The binder covers a mostly helical patch on a histidine phosphatase family protein from Actinomycetota. Leucine, valine, alanine and tyrosine side chains form the middle of this surface, with acidic residues and arginines around them. All structures and binding outcomes described here are computed, and no affinity has been measured experimentally.

Target sequence: MTDIYLCRHGRTTMNVAGLLRGRLDPDLDLVGYAEARELGGLLGGLGLTRVISSPMVRAVETARPIAERAGLEVETDDRLLDRAYGPFDGTSSDELVEKYGSLDAAPGVEPAEEVVARGRAVLEELAAQPDGGPIVVVSHDAVIRRLLDELTPTPTHTEHVQPRTGCWSLLRTEGQSWELLMADSKDDPVETALATRSVHHEPVFSTGRPAT

Starting binder sequence: SERERERARFEAARERVAAQRAAYRARKGLPPVSDLAPLTEFQRRLADALAKQTIDADPTDDQVDLLEDLLDQ

In silico complex, binder last:
């Protein structure tokens, strides 16, 4: 059994402007640094065994306060990189969707199946080497969204997590089974777990996705 | 050149952040920046993040307050 806190990096000015980042390497803005500090306060004391990040500076700087509080180094893995948007790095996401119908249809954009495959490989490797503690993984909206859709789809495929900057989702894996225990939270995970175990003695998901 | 204009714009923004920080500290009765240790490399990145965010304007009081909280001096 492995618990994975899957986190979207903190805010950048390109997020505020609605611009695709892809393989561009913008820094966090000031709110993004505040989000990273808050995330360190929420997650750094959980007895983490690893903190693993996309190598993009926005992700590493989000991971840093978590790792520092946990007494760990930030590990990086290229498979956690943002979706590559090729010639569309730095352009408006809304304009691209208008022109091509979807980001998936734009020529030169990394195929969605490749994004999910590389992200899933990281999570499966972590699950195959359980070390008794929770793990933090810091990545990007495009990666996290597709991982959650792939690993924990809703029965009707109509409810999807939309990761916010500086928020965490909690995945639990046991064997080859994946469960989403919390989606897109800014709350203290210890207080959240205690609240969901109170009168009912069963976990409750904030997204409404069924447990198990 | 375009690079020279961009660098000048950024340096002007850095100066505005420094000036607004000094004014904030004076209003709050805090020690002036000249009495503080130099910013660490990380603290410099925080100040520069605000400068980039406000490249053509003064930072707001709320933004300066957030910067001061993150600098923790």
């Amino acid at each position: 059994m492995t618990d994975i806190y899957l986190c979207r990096h903190g805010r950048t000015t390109m997020n505020v402007a609605g611009l695709l980042r892809g393989r561009l390497d913008p820094d966090l803005d000031l709110v993004g640094y505040a989000e990273a500090r808050e995330l360190g306060g929420l997650l750094g004391g959980l007895g983490l065994t690893r903190v693993i990040s996309s190598p993009m500076v926005r992700a590493v700087e989000t991971a840093r306060p978590i790792a520092e509080r946990a007494g760990l180094e930030v590990e990086t893995d290229d498979r956690l990189l943002d979706r590559a948007y090729g010639p569309f790095d730095g352009t408006s996401s809304d304009e691209l969707v208008e022109k091509y119908g979807s980001l998936d249809a734009a020529p030169g954009v990394e195929p969605a199946e490749e994004v999910v495959a590389r992200g899933r490989a990281v999570l499966e490797e972590l699950a195959a080497q359980p070390d008794g503690g929770p793990i933090v993984v810091v990545s990007h909206d495009a990666v996290i969204r597709r991982l959650l859709d792939e690993l924990t789809p809703t029965p009707t495929h109509t409810e999807h997590v939309q990761p916010r900057t500086g928020c965490w989702s909690l995945l639990r894996t046991e064997g080859q089974s994946w469960e989403l225990l919390m989606a897109d939270s800014k709350d203290d995970p210890v207080e959240t777990a205690l609240a969901t175990r109170s009168v009912h003695h069963e976990p409750v998901f904030s997204t409404g996705r069924p447990a198990t | 050149s375009e690079r020279e204009r961009e660098r000048a714009r950024f340096e002007a923004a850095r100066e505005r952040v420094a000036a607004q920080r000094a004014a904030y500290r004076a209003r709050k009765g805090l020690p002036p920046v000249s009495d503080l240790a130099p910013l660490t490399e990380f603290q410099r990145r925080l100040a520069d993040a605000l400068a980039k965010q406000t490249i053509d304007a003064d930072p707001t009081d709320d933004q300066v307050d957030l910067l001061e909280d993150l600098l923790d001096q």

The starting binder meets the target through its second and third helices. On helix 2, Phe42, Leu46 and Ala49 lie against target Tyr33, Leu50 touches target Leu30, and Arg45 and Lys52 form salt bridges with target Glu61 and Asp27, respectively. Binder Gln53 hydrogen-bonds to the Leu30 backbone. On helix 3, Leu66, Leu67 and Leu70 gather around Leu30, while Asp69 pairs with target Arg37. Each step is made on, and compared with, the baseline, meaning the best design so far.

The first step, D69Q, is expected to reduce affinity. Binder Asp69 has both a salt bridge and a backbone hydrogen bond with target Arg37, and the neutral glutamine keeps only the hydrogen bond. Binder Leu66 also loses touch with target Ala34. The missing charge pair is the likeliest cause, and the starting design remains the baseline.

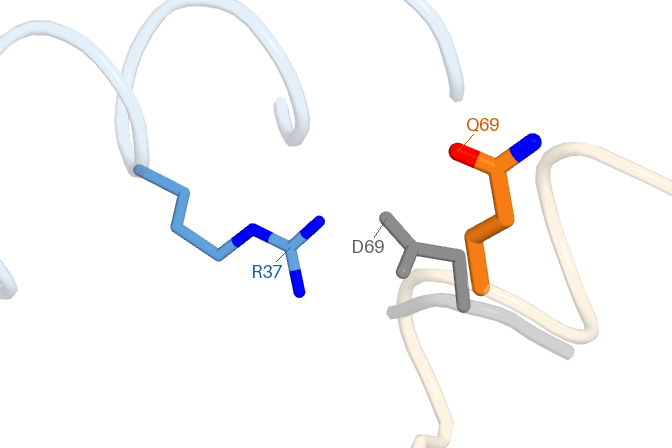
D69Q beside target Arg37, with the old side chain in gray, the new one in orange and the target in blue. Each close-up shows one of several predicted models, with close polar atoms joined by dashes; the text goes by what most predictions agree on, which may be fewer bonds.

L66A, in helix 3, brings a large predicted loss. The leucine rests on target Leu30, Val31 and Ala34, whereas the alanine variant cannot be placed on the target with confidence, so its contacts are unknown. A methyl group is probably too small to cover this nonpolar patch. Leu66 stays.

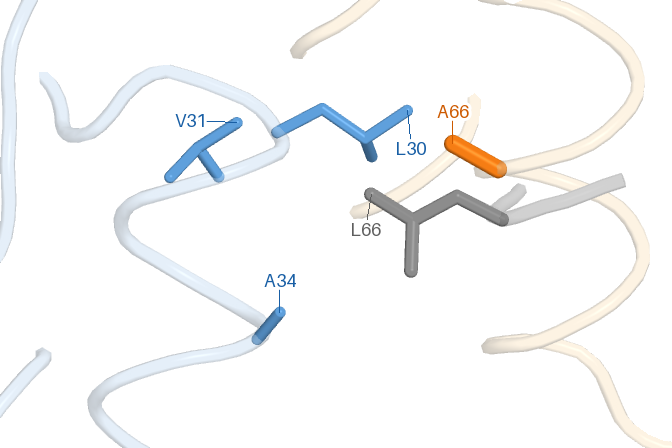
L66A with target Leu30, Val31 and Ala34.

F42Y is predicted to be beneficial and enters the baseline. Both the old and the new ring lie against target Tyr33 from helix 2. Tyrosine preserves the aromatic surface and adds a hydroxyl, which may suit a position near polar residues such as target Glu61. No new contact appears at this step, however, so that explanation is tentative.

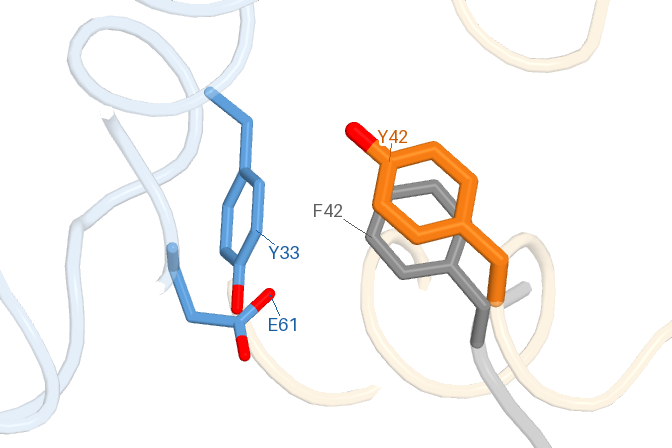
F42Y with target Tyr33 and Glu61.

Q53M is predicted to be neutral. The glutamine in helix 2 touches target Thr13 and Asp29 and hydrogen-bonds to the backbone of Leu30. Methionine keeps the Asp29 contact but gives up Thr13 and the hydrogen bond, leaning on Leu30 instead. The added nonpolar contact may offset what is lost. The baseline keeps Gln53.

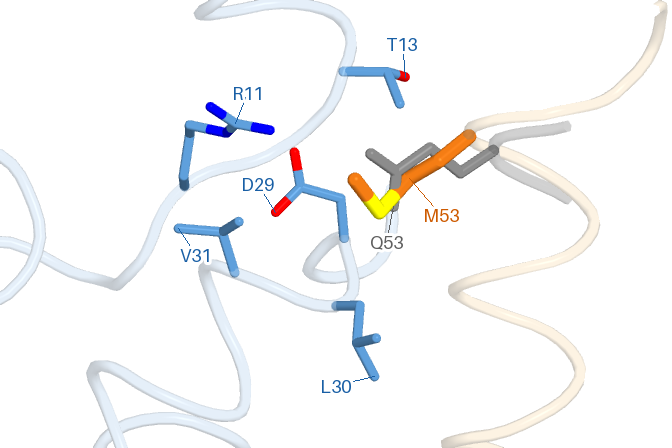
Q53M with target Arg11, Thr13, Asp29, Leu30 and Val31.

With R45E, K52F, Q63H and D69N made together, the modelled interaction gets much weaker. Binder Arg45 pairs with target Glu61 while lying near the like-charged Arg64. Glutamate reverses this arrangement, pairing with Arg64 but sitting close to Glu61. Phe52 forfeits the lysine's salt bridge to target Asp27 and only grazes Thr13, and Asn69 keeps the backbone hydrogen bond to Arg37 without the salt bridge. His63, like the glutamine before it, just brushes Leu30. Disrupted charge pairing is a plausible cause, but no single substitution can be blamed, and none is kept.

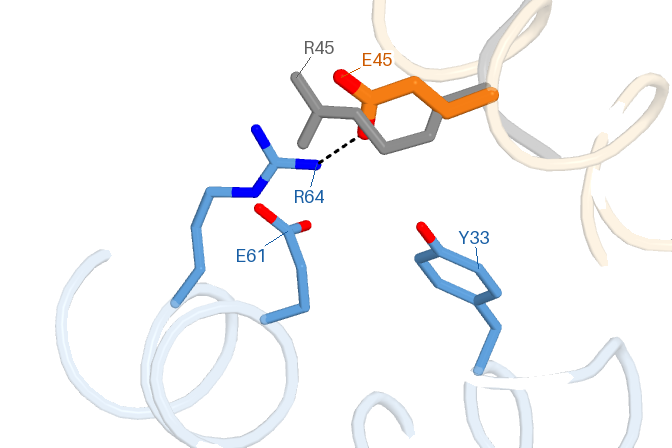
R45E with target Tyr33, Glu61 and Arg64.

L67I underperforms in silico by a wide margin and is discarded. Either side chain touches target Leu30 from helix 3, so the contacts do not account for the difference. Isoleucine branches at its beta carbon, next to the backbone, which could fit less well in the helix or against the target.

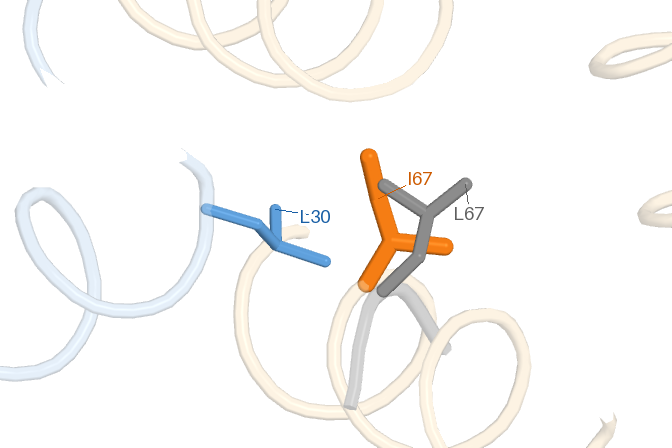
L67I with target Leu30.

The same exchange one residue earlier, L66I, is predicted to be deleterious. In the current baseline, Leu66 reaches target Leu30 and Val31, but isoleucine reaches only Leu30. Binder Leu70 picks up a contact with target Tyr33, evidently without making up the difference. Together with the alanine result, this suggests that position 66 depends on leucine's reach and shape, and the leucine is retained.

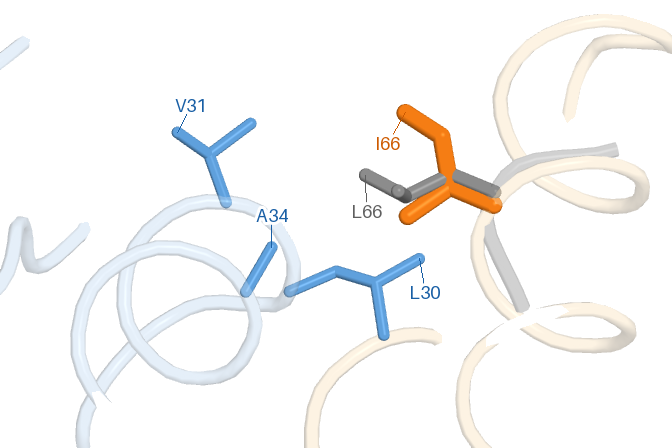
L66I with target Leu30, Val31 and Ala34.

L50M gives a predicted loss. From helix 2, methionine touches target Leu30 just as leucine does, and binder Leu70 again gains contact with Tyr33. No lost contact explains the result, although a compact, branched side chain may fit against Leu30 better than a longer, flexible one. The baseline is unchanged.

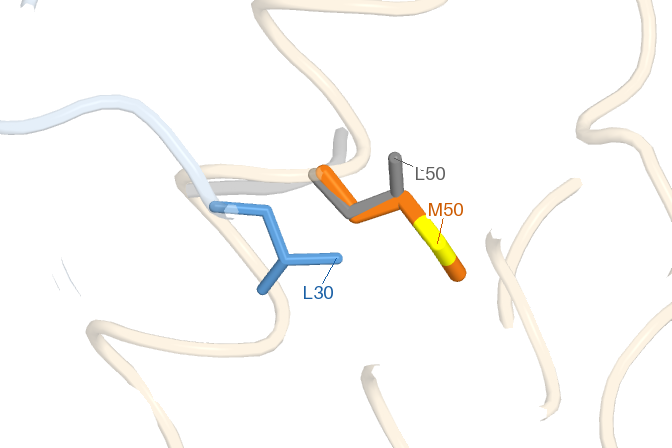
L50M with target Leu30.

D69T is expected to reduce affinity sharply and is not adopted. Threonine preserves the backbone hydrogen bond with target Arg37, and binder Leu70 adds one of its own, but the salt bridge is gone. Every neutral replacement at position 69 loses this pairing, which points to a need for negative charge. Threonine's poor helix propensity may explain why it fares worse than glutamine.

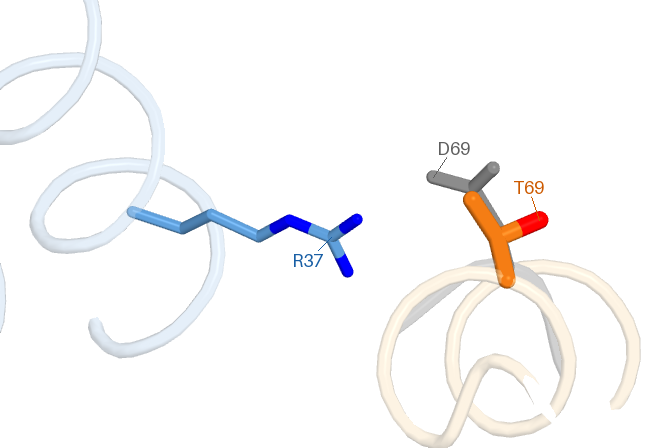
D69T with target Arg37.

For T60D, the modelled interaction gets weaker, and Thr60 stays. This position lies in the binder loop leading into helix 3, and neither residue makes a lasting contact with the target. The cause is therefore unclear, though an effect on the loop's shape or on overall charge is possible.

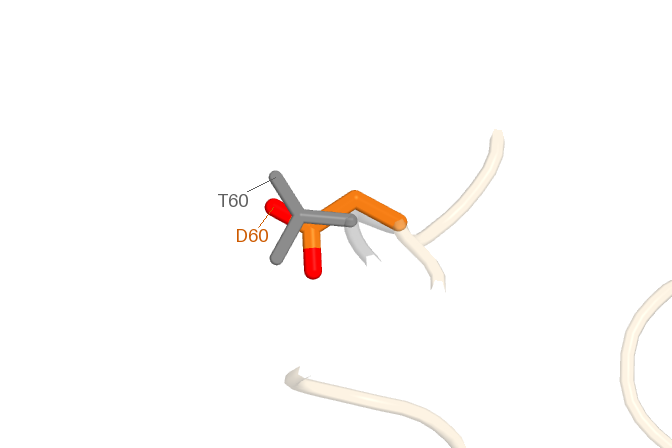
T60D, with no target residue near enough to be shown.

R45H underperforms the baseline in silico. Arginine lies against target Glu61 and forms a salt bridge with it, whereas the shorter, largely uncharged histidine makes only glancing contact with Tyr33. The unfavorable approach to target Arg64 disappears too, but that relief seems to be worth less than the pairing with Glu61. Arg45 is kept.

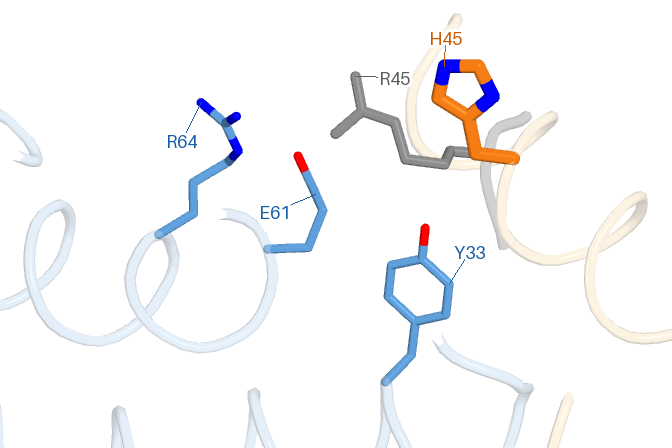
R45H with target Tyr33, Glu61 and Arg64.

The combination of L46A, K52R, A57G and Q73E yields a predicted gain, and all four substitutions join the baseline. Ala46 still touches target Tyr33 despite its smaller size. Arg52 keeps the salt bridge to target Asp27 and now also lies against that residue. Gly57, in a loop, stays clear of the target, as the alanine did. At the binder's C-terminus, Glu73 forms a salt bridge with target Arg37, where glutamine had no stable contact.

Other binder residues adjust as well. Tyr42 now hydrogen-bonds to the backbone of target Glu61 and touches Pro65, and Leu70 reaches Tyr33. The added charge pair and closer seating of helix 2 could both contribute, but this step cannot separate them.

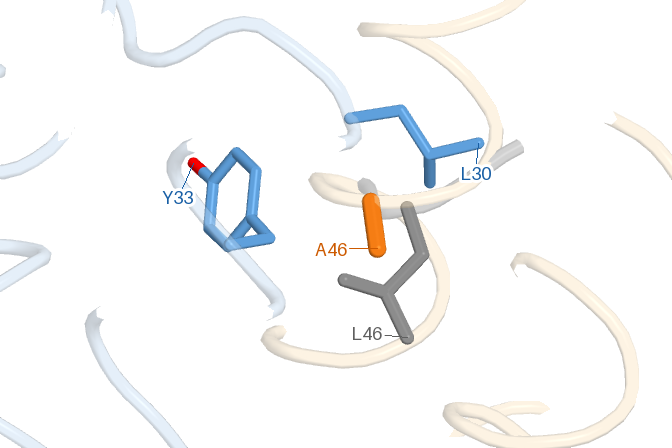
L46A with target Leu30 and Tyr33.

Q53E leaves predicted affinity about the same. Glutamate retains the contact with target Asp29 and the hydrogen bond to the Leu30 backbone, but loses Thr13 and places a negative charge near Asp29. As with methionine, the position appears tolerant of changed chemistry. With no advantage to the substitution, Gln53 remains.

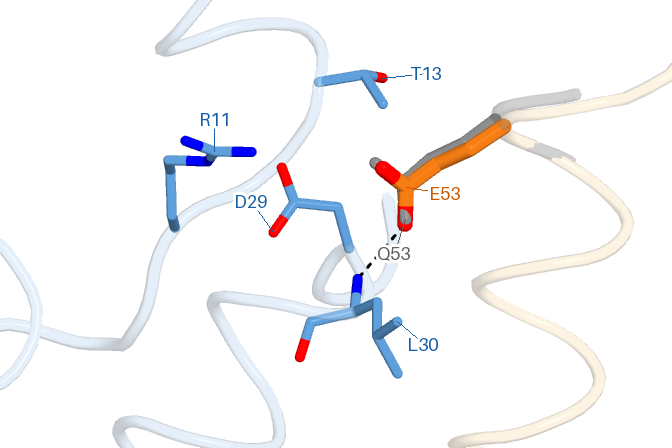
Q53E with target Arg11, Thr13, Asp29 and Leu30.

E68D is expected to enhance affinity and is carried forward. It shortens an acidic side chain in helix 3, and neither version is in steady contact with the target. The one new contact is distant, with binder Tyr42 settling against target Glu61. A small shift in how the binder sits may be responsible, but the contacts offer no direct explanation.

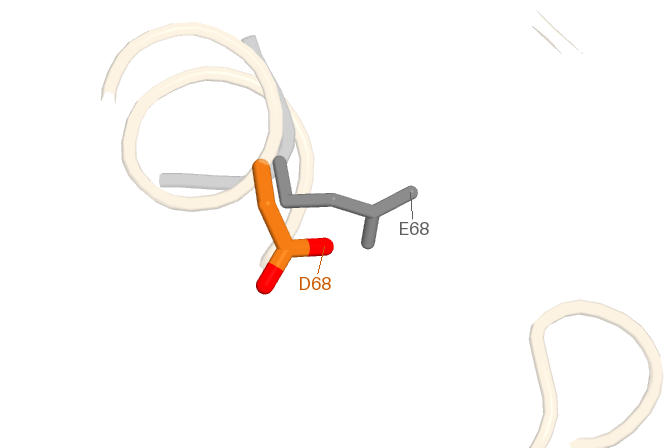
E68D, with no target residue within drawing range.

L66Y is predicted to be strongly deleterious and is rejected. Tyrosine touches target Leu30, Val31 and Ala34, as leucine does in this baseline, and binder Leu70 gains a backbone hydrogen bond with Arg37. The contacts alone therefore do not reveal the problem. A broad ring with a polar tip may fit poorly on this aliphatic patch, consistent with the shape preference inferred from alanine and isoleucine.

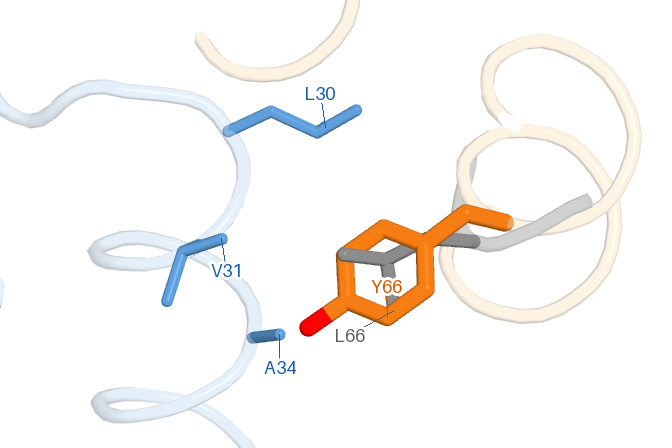
L66Y with target Leu30, Val31 and Ala34.

With L50W, the predicted loss is large. Tryptophan still touches target Leu30, but contacts change along helix 2. Binder Arg45 loses the salt bridge it has by now formed with target Asp27, no longer lies against Tyr33 or Glu61, and comes close to the like-charged Arg64. Binder Gln53 gains a hydrogen bond to the backbone of target Leu28. The bulky indole probably displaces the helix, and, as with methionine, leucine appears the better fit. Leu50 is retained.

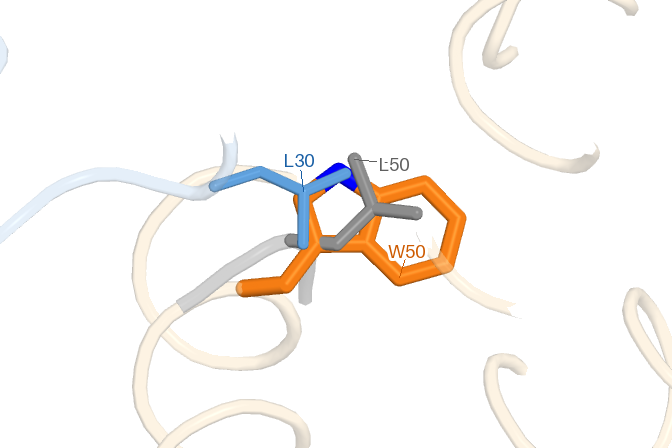
L50W with target Leu30.

The best design overall is the baseline established by E68D, which also carries F42Y, L46A, K52R, A57G and Q73E. It far outperforms the starting binder in silico, and its interface is predicted with confidence.

Final binder sequence: SERERERARFEAARERVAAQRAAYRARKGLPPVSDLAPLTEYQRRAADALARQTIDGDPTDDQVDLLDDLLDE

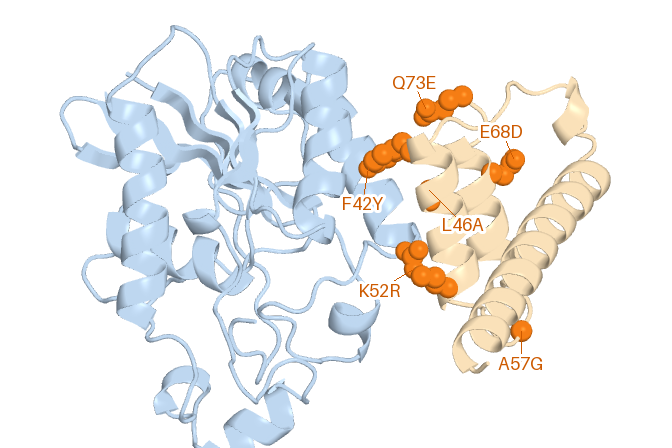
The final complex, with the target in pale blue, the binder in pale orange and the side chains that differ from the start as orange spheres.

On this target, the predictions favor a closely fitted leucine cluster around Leu30, Val31 and Ala34. Binder positions 50, 66 and 67 prefer leucine to every alternative tried, and Leu70, which is not varied, extends the cluster to target Tyr33 and Arg37. Helix 2 covers Tyr33 with alanines at 46 and 49 and a tyrosine at 42, which also reaches target Glu61, Arg64 and Pro65.

Around this core, the models favor complementary charge: Arg45 facing target Glu61 and Asp27, a basic residue at 52 facing Asp27, and Asp69 and Glu73 facing Arg37. Support is most direct for positions 45 and 69, since Arg52 and Glu73, like Ala46 and Gly57, are tested only as a group. Position 53 accepts glutamine, methionine or glutamate. Away from the interface, Thr60 and Asp68 are preferred for reasons that remain unclear. The predictions argue against smaller, beta-branched, more flexible or aromatic replacements in the leucine cluster, and against removing the charge at positions 45 and 69.